Engineer: The target is a PIN domain-containing protein from bacteria.
Target sequence: MGTVRKVVIVFLDANILFSAALGGESFSLLWDLAQQGKIILLSSPYCMIEARRNIERKRPQALSNFEEKLSGVHSVVSRITMNFQSDLNDKDRPVFDDAIAAGVDVLLTGDVRHFGLLRKRSDLPLRVMSLRTFLLHE
Starting binder sequence: NILSELRSFVENGNFEEEDRKILLDMIDVVEKLGASSKEQLISYAYVLILAAKDFVKDKDYEKFKKEAERLIKKYKQ

Computed backbone of the complex, before any changes:
């Protein structure tokens, strides 16, 4: 019996990108899934800037690994708008909006609680989870 | 385009050297991503304003934000 499998589209927030540059078994597995074509890794210009700046500031020795990992991540079209007052008070909102606009299946984040609240308010099918949860249930 | 004008403004402006480097590095990120439209270039300028807030000192941030906003209005015409 043939199986039609949908490729899972996964959005990585800045904290996930930062942690991926540091390495580890969970991130190696995530990138292996992408290399196998089982998932697609996306992020946004904002998340890439944030992650790069934090690596340069906190873990500059990881910069080359960051660039290598980033080559396997596709950039979405950013939809950040001129609503700076709201965005400056909640910088997770523009990240969430970019993930929604890209039609991703999963938003991976280290801040599951905050993004989870944003998801509940929107009543969208996008799932918000940590990397550990994703690898255990996906 | 708007990114090249922002780069020139940061290169030639009165910025602290650490902030200048940070702003130029951020512009490098979005330039490497590339843009297929004027709207995407404008979106990158918004991204730069939002991102710079966290990493650039207030005086240099406001200077950068003001010029970025001016260019966004100019290019929306």
């Amino acid at each position: 019996m043939g199986t039609v499998r949908k490729v899972v589209i996964v959005f990585l927030d800045a904290n996930i990108l930062f942690s991926a540059a540091l390495g580890g078994e969970s991130f190696s597995l995530l990138w292996d899934l992408a290399q196998q074509g089982k998932i697609i890794l996306l992020s946004s210009p904002y998340c890439m800037i944030e992650a790069r700046r934090n690596i340069e500031r906190k873990r500059p020795q990881a910069l080359s690994n960051f660039e290598e990992k980033l080559s396997g991540v596709h950039s979405v079209v950013s939809r950040i708008t001129m609503n700076f007052q709201s965005d400056l008070n909640d910088k997770d909102r523009p990240v969430f909006d970019d993930a929604i606009a890209a039609g991703v299946d999963v938003l991976l984040t280290g801040d599951v609680r905050h993004f989870g609240l944003l998801r509940k308010r929107s009543d969208l099918p996008l799932r918000v989870m940590s990397l550990r949860t994703f690898l255990l249930h996906e | 385009n708007i990114l090249s004008e922002l780069r020139s403004f940061v290169e030639n402006g009165n910025f602290e050297e650490e902030d200048r480097k940070i702003l130029l590095d951020m512009i490098d990120v979005v330039e490497k991503l590339g843009a297929s439209s004027k709207e995407q270039l404008i979106s990158y300028a918004y991204v730069l304003i939002l991102a710079a807030k966290d990493f650039v000192k207030d005086k240099d941030y406001e200077k950068f934000k003001k010029e970025a906003e001016r260019l966004i209005k100019k290019y929306k015409q």
Structures and effects alike come from computation, which scores modelled interfaces; no experiment stands behind them.

Engineer: Take the double mutant first: Ile22 to His in helix 2 and Phe55 to Tyr in helix 3. Is it a weaker or stronger partner for the target?

Analyst: Much weaker, by prediction, so the starting binder remains the working design. There, Ile22 rests against the target's Arg53, and Phe55 covers Glu50, Arg53, Asn54 and Arg57. The mutant's modelled placement is too uncertain to show what His22 or Tyr55 touches, and the two mutations can't be separated.

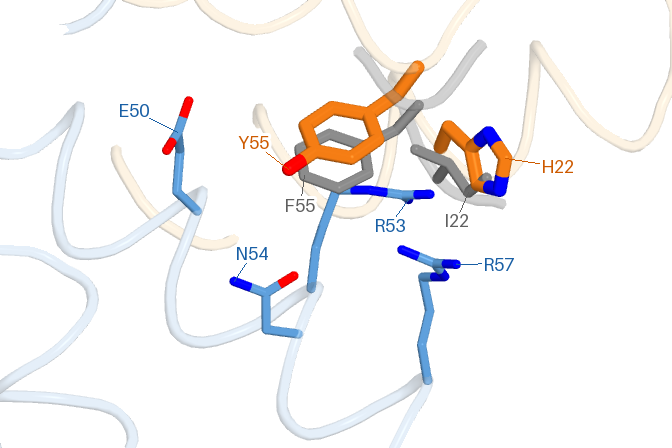
Close-up of Ile22 to His and Phe55 to Tyr, with the old side chains in gray, the new ones in orange, and the target's Glu50, Arg53, Asn54 and Arg57 in blue. The close-ups each come from a single predicted structure, whose polar contacts are dashed; only those that persist from model to model count as bonds in the text.

Engineer: Now Phe55 to Leu alone. Does it disrupt the binder's association with the target?

Analyst: Yes, the predicted association is badly disrupted, and the working design stands. Phe55 lies over the same four target residues, two of them arginines. Leucine is greasy too, but smaller and without a ring, so lost aromatic surface may be the problem. The model can't place this mutant reliably either, so that is only an inference.

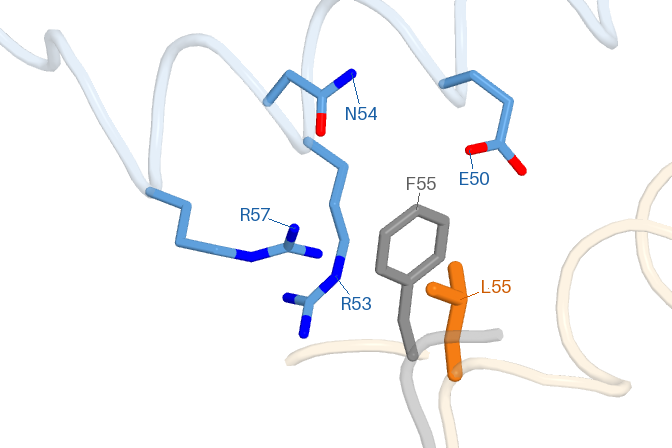
Close-up of Phe55 to Leu beside the target's Glu50, Arg53, Asn54 and Arg57.

Engineer: Ile2 to Phe, in helix 1. Describe the change in predicted affinity.

Analyst: It falls, though less drastically than in the first two mutants, and the mutation is dropped. Neither Ile2 nor Phe2 has a lasting contact with the target, so the contacts don't explain the loss.

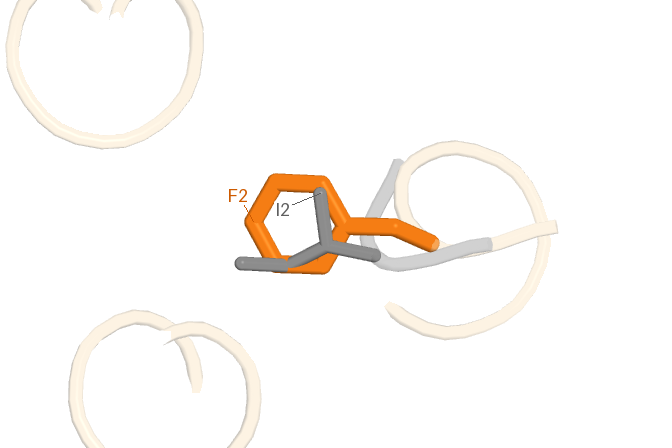
Close-up of Ile2 to Phe, with no target residue close enough to be drawn.

Engineer: Asp54 to Leu, in helix 3. Is this mutant a weaker or stronger partner?

Analyst: Stronger, the model suggests, and it becomes the working design. Asp54 has a salt bridge with the target's Lys91 but also sits near Glu50, another negative charge. Leu54 gives up the salt bridge and lies against Tyr46 and Glu50 instead. Nearby, the binder's Leu50 gains Met82 while Ala51 loses Tyr46. Relief from the repulsion by Glu50 may outweigh the lost salt bridge in this setting.

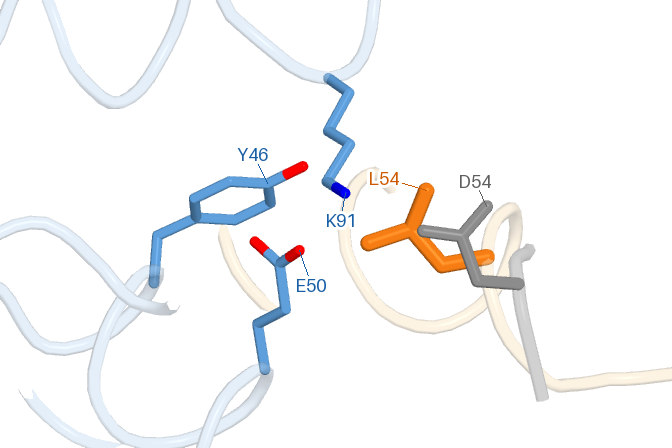
Close-up of Asp54 to Leu beside the target's Tyr46, Glu50 and Lys91.

Engineer: Two mutations together in helix 3: Leu50 to Tyr and Phe55 to Gln. Do they disrupt association?

Analyst: No, association is predicted to be promoted, and both are carried forward. Tyr50 keeps Leu50's contacts with Tyr46, Ile80, Phe84 and Pro94, trades Met82 for Leu88, and adds a hydrogen bond to the backbone of Asp90. A tyrosine can offer both ring and hydroxyl here, which may help. Gln55 keeps only Arg53 of Phe55's contacts. Elsewhere, Lys21 gains a salt bridge with Glu56, and Val29 reaches Met48 and Arg52. The pair shares the credit, since neither mutation is tested alone.

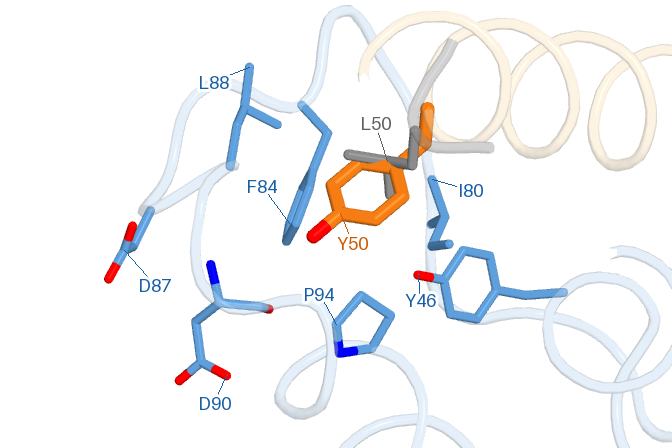
Close-up of Leu50 to Tyr beside the target's Tyr46, Ile80, Phe84, Asp87, Leu88, Asp90 and Pro94.

Engineer: Val29 to Phe, in helix 2. What is the change in predicted affinity?

Analyst: It falls sharply, so Val29 stays. Phe29 keeps Val29's contacts with Met48, Ile49 and Arg52 and even adds Leu70. Yet the salt bridges from Lys21 to Glu56 and from Lys32 to Glu67 vanish, and Leu33 loses Met48. The larger side chain probably costs its neighbors more than it gains.

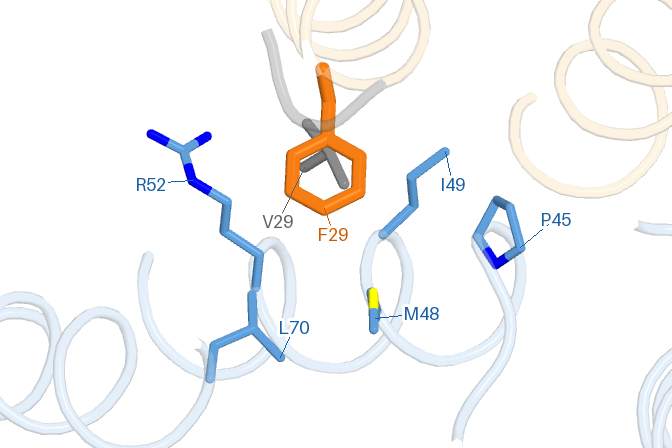
Close-up of Val29 to Phe beside the target's Pro45, Met48, Ile49, Arg52 and Leu70.

Engineer: A quadruple mutant: Met26 to Tyr, Val29 to Ile, Tyr44 to Phe and Lys65 to Met. Weaker or stronger?

Analyst: Much weaker, by prediction, and none of the four is kept. It isn't for lack of contacts: Tyr26 adds Glu50 and Arg53 to Met26's Ile49, with hydrogen bonds to both. Ile29 loses Met48 but gains Arg53 and Glu56, and Phe44 adds Ile49 to Pro45. Residue 65 has no steady target contact before or after. However, the whole binder shifts, and Ile22 loses Arg53. Lys21's salt bridge with Glu56 goes too, though Lys32 forms one there. No single mutation can be blamed.

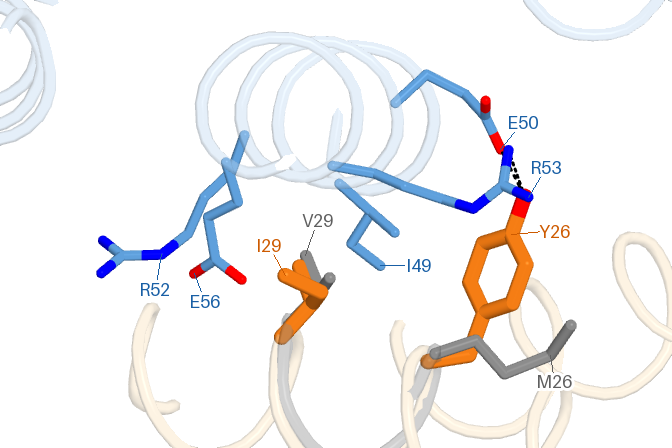
Close-up of Met26 to Tyr and Val29 to Ile beside the target's Ile49, Glu50, Arg52, Arg53 and Glu56, with the old binder laid onto the new pose.

Engineer: Another four: Lys21 to Arg, Met26 to Gly and Val29 to Ile in helix 2, with Tyr50 to Met in helix 3. Is association disrupted?

Analyst: Yes, severely, according to the model, and the working design is unchanged. Arg21 no longer pairs with Glu56 and sits near the target's Arg53, a matching positive charge. Gly26 has almost nothing left to offer Ile49. Ile29 keeps all of Val29's contacts. Met50 loses Leu88 and the hydrogen bond to Asp90's backbone. Several losses coincide, so their shares are unknown.

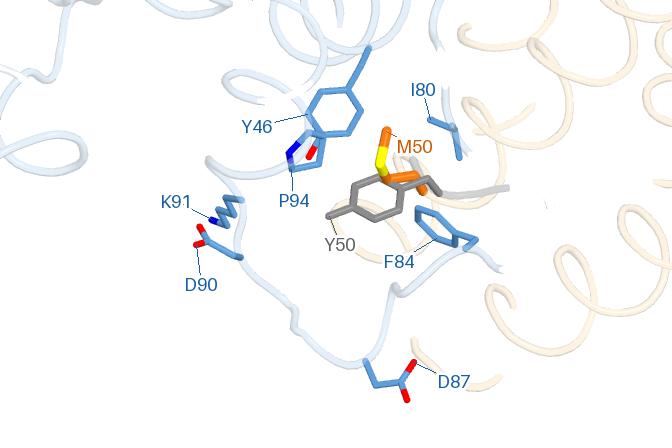
Close-up of Tyr50 to Met beside the target's Tyr46, Ile80, Phe84, Asp87, Asp90, Lys91 and Pro94.

Engineer: Tyr46 to Phe, in helix 3, removes just a hydroxyl. How does predicted affinity change?

Analyst: It drops steeply, and Tyr46 stays. Phe46 still lies against Ile80, Thr81 and Met82, just as Tyr46 does. The only listed loss is the distant salt bridge between Lys21 and Glu56. The missing polar group may matter, but these contacts don't really account for so large a fall.

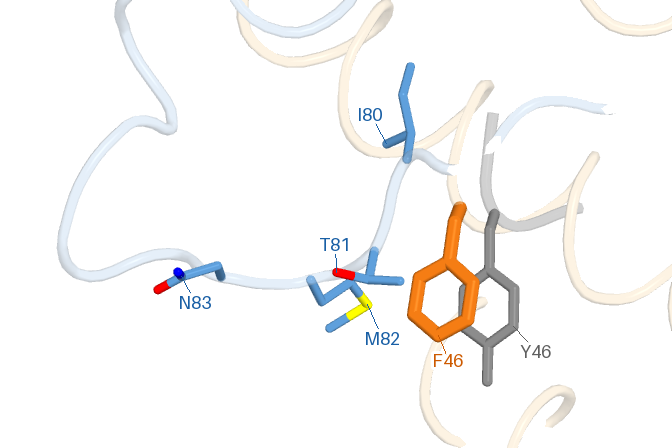
Close-up of Tyr46 to Phe beside the target's Ile80, Thr81, Met82 and Asn83.

Engineer: Back to helix 2 for Val29 to Trp. Weaker or stronger partner?

Analyst: Far weaker, it is predicted, and the mutation is rejected. Val29 touches Met48, Ile49 and Arg52; where Trp29 would settle can't be read from the model. Excess bulk is the likely fault, in keeping with the Phe29 result.

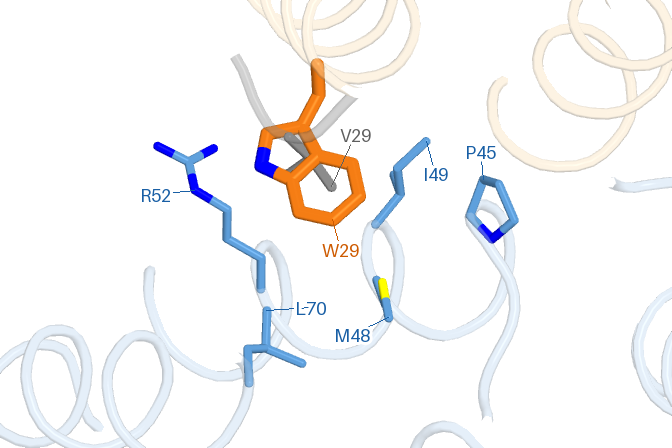
Close-up of Val29 to Trp beside the target's Pro45, Met48, Ile49, Arg52 and Leu70.

Engineer: Asp25 to Ser plus Leu33 to Met, both in helix 2. Do they disrupt association?

Analyst: Yes, the predicted disruption is large, and neither is kept. Asp25 forms a salt bridge with Arg52, despite having Glu56 nearby. Ser25 swaps that for a hydrogen bond to Glu56. Met33 keeps Leu33's contacts with Pro45, Met48 and Ser75. Lys21 also loses its salt bridge with Glu56. Losing a negative charge beside arginines is a plausible cause, but the pair isn't separated.

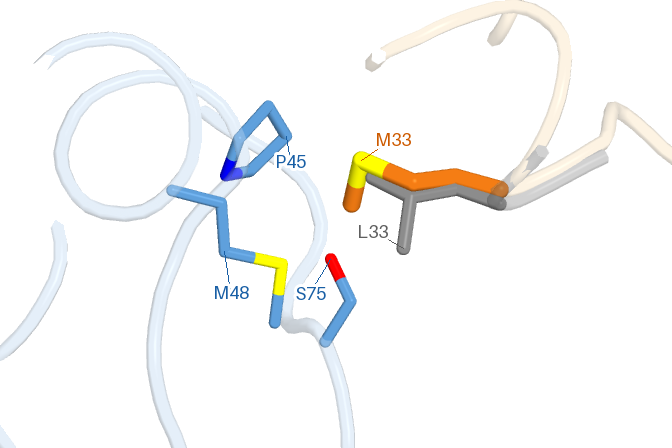
Close-up of Leu33 to Met beside the target's Pro45, Met48 and Ser75.

Engineer: Four mutations now: Gln40 to Glu, Leu54 to Asp and Gln55 to Trp in helix 3, and Leu71 to Lys in helix 4. What happens to predicted affinity?

Analyst: It rises, and all four enter the working design. Trp55 restores a broad aromatic surface over Glu50, Arg53, Asn54 and Arg57, and adds a hydrogen bond to Glu50. Asp54 gives up Leu54's contacts with Tyr46 and Lys91 and again sits near Glu50's negative charge. Glu40 only grazes Val77, and residue 71 has no steady target contact either way. Asp25 now pairs with Arg53, which Met26 also reaches. Trp55 brings the most new contact, but the gain belongs to the set.

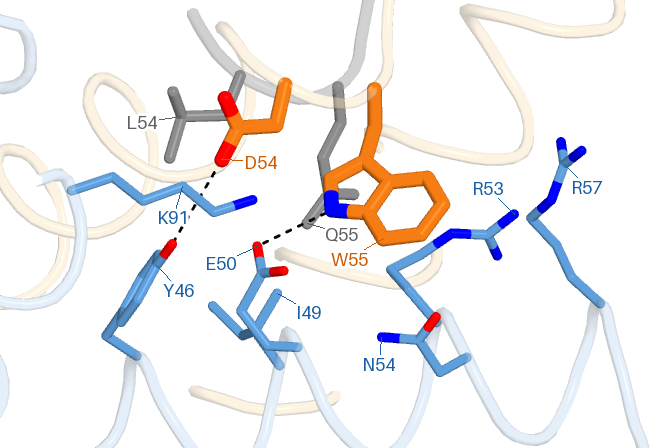
Close-up of Leu54 to Asp and Gln55 to Trp beside the target's Tyr46, Ile49, Glu50, Arg53, Asn54, Arg57 and Lys91.

Engineer: Asp54 to Ile puts a greasy residue back at 54. Is the mutant weaker or stronger?

Analyst: Weaker, by prediction, so Asp54 stays. Ile54 escapes the repulsion from Glu50 and gains Tyr46, but Ala51 loses Tyr46 and Trp55 loses its hydrogen bond to Glu50. Leu54 does well when Phe55 is its neighbor; beside Trp55, a greasy residue may cost more than it brings.

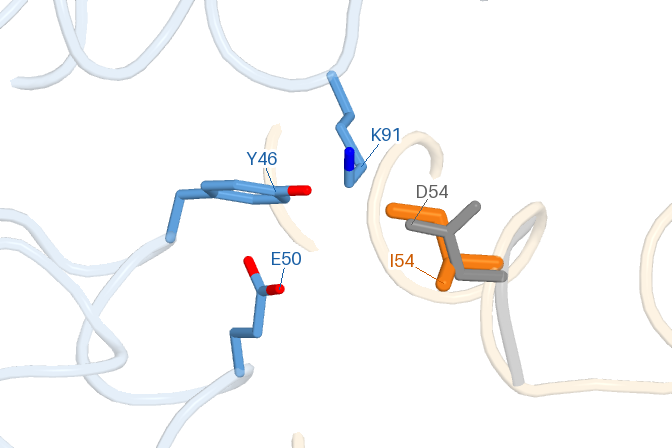
Close-up of Asp54 to Ile beside the target's Tyr46, Glu50 and Lys91.

Engineer: Leu33 to Tyr in helix 2, with Lys73 to Tyr in helix 4. Is association disrupted?

Analyst: Yes, heavily, in the model, and both are discarded. Tyr33 keeps Pro45, swaps Met48 and Ser75 for Tyr46 and Ile49, and gains a hydrogen bond to Tyr46's backbone. But the binder now sits differently on the target. Tyrosine may be too big for leucine's place, though residue 73, with no steady target contact, changes as well.

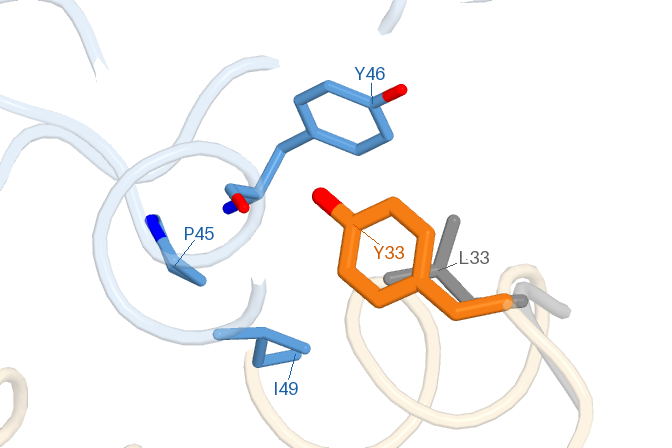
Close-up of Leu33 to Tyr beside the target's Pro45, Tyr46 and Ile49, with the old binder laid onto the new pose.

Engineer: Asn14 to Asp, in a loop. Describe the change in predicted affinity.

Analyst: It holds about steady, and the working design keeps Asn14. Neither residue has a steady contact with the target, which fits the flat result. Asp54 does pick up contact with Lys91, without evident benefit.

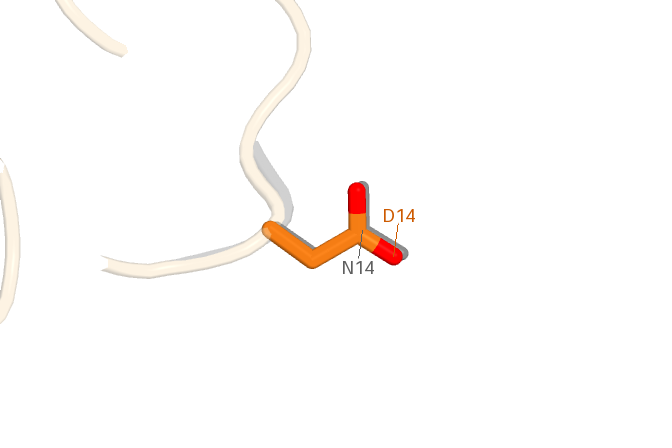
Close-up of Asn14 to Asp, with no target residue close enough to be drawn.

Engineer: Glu40 to Gln with Leu48 to Lys, both in helix 3. Weaker or stronger?

Analyst: Much weaker, the prediction says, and neither is adopted. Glu40 and Leu48 have only slight contact with Val77 and Ile49 respectively, and the mutant's own contacts can't be read reliably. Gln40 is present in earlier working designs, so suspicion falls on Lys48, a charge facing greasy Ile49. That remains an inference.

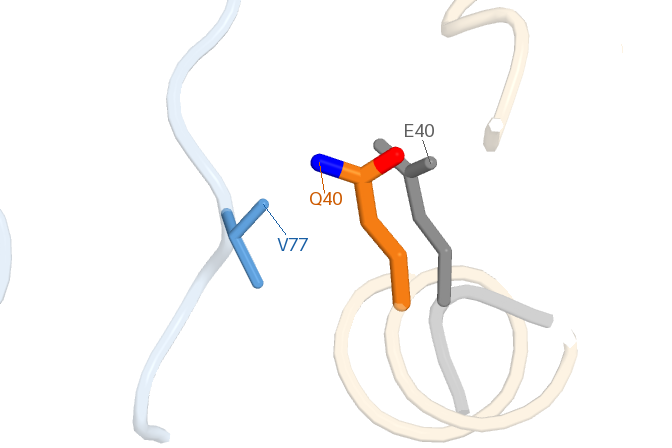
Close-up of Glu40 to Gln beside the target's Val77, with the mutant laid onto the earlier design's pose.

Engineer: Four again: Val30 to Met, Leu48 to Val, Asp54 to Ser and Glu69 to Tyr. Do they disrupt association?

Analyst: Yes, strongly, by prediction, and the working design holds. Met30 touches Pro45 and Ile49 more firmly than Val30, and Val48 matches Leu48's light touch on Ile49. Ser54 gains a hydrogen bond to Lys91, while Tyr69 exchanges Glu69's contact with Met82 for a faint one with Phe84. Ser43 loses its hydrogen bond to Ser78's backbone, and Leu33 loses Ser75. The cause can't be pinned to one mutation.

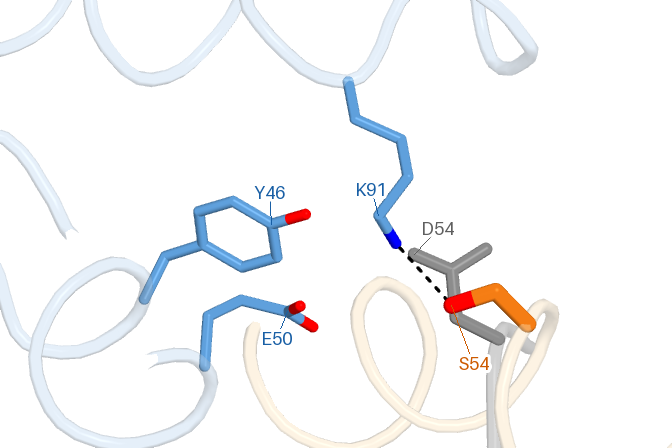
Close-up of Asp54 to Ser beside the target's Tyr46, Glu50 and Lys91.

Engineer: Val47 to Arg, in the middle of helix 3. How does predicted affinity change?

Analyst: It falls sharply, and Val47 remains. Val47 nestles against Pro45, Tyr46 and Ile80. Arginine is long and charged, probably a poor match for that greasy patch, though the model gives no dependable view of it.

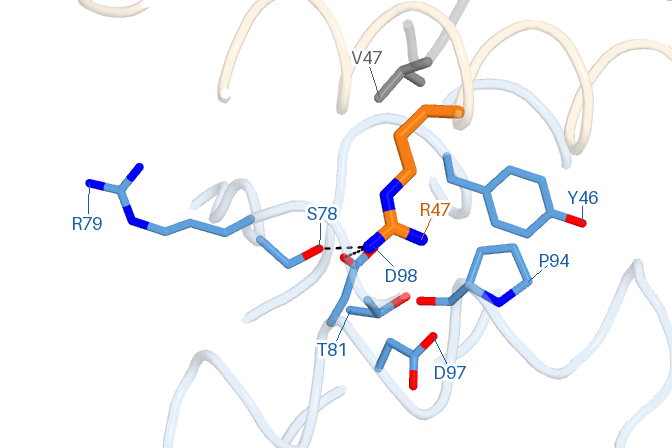
Close-up of Val47 to Arg beside the target's Tyr46, Ser78, Arg79, Thr81, Pro94, Asp97 and Asp98.

Engineer: Which design is the overall best, then?

Analyst: The one carrying Glu40, Tyr50, Trp55 and Lys71, with Asp54 back as in the start. It is predicted to be a much stronger partner than the starting binder.
Final binder sequence: NILSELRSFVENGNFEEEDRKILLDMIDVVEKLGASSKEELISYAYVLIYAAKDWVKDKDYEKFKKEAERKIKKYKQ

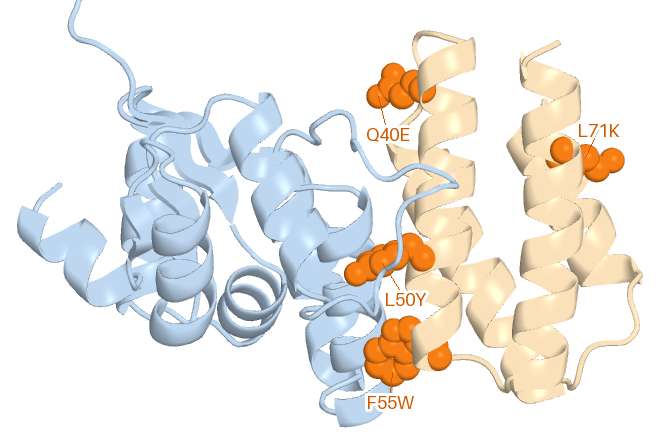
The whole final complex, with the target in pale blue, the binder in pale orange, and the side chains that differ from the start as orange spheres.

Engineer: What does this target want from a binder?

Analyst: The predictions favor two helices with greasy centers and polar or charged edges. In helix 3, Val47 and Tyr50 cover the target's Tyr46 and Ile80, and Tyr50 adds a hydrogen bond to the loop backbone near Lys91. Tyr46 lies along Ile80 to Met82, and even losing its hydroxyl is costly. Position 55 favors a broad aromatic, with Trp in the best design; Leu fares badly there, while Gln is tolerated in one combination. Position 54 depends on its neighbors: Leu helps beside Phe55, but Asp beats Ile beside Trp55.

In helix 2, position 29 wants a compact Val, since Phe and Trp both fail. Met26 and Leu33 supply greasy contact, and their replacements fare poorly, though only in combinations. Around them, Asp25 answers the target's arginines, while Lys21 and Lys32 answer Glu56 and Glu67.

What to avoid is bulk at 29, charge at 47 and probably at 48, and any assumption that more contacts mean stronger predicted binding. Positions away from the interface aren't automatically safe either: Asp14 is neutral, but Phe2 does harm that the contacts don't explain.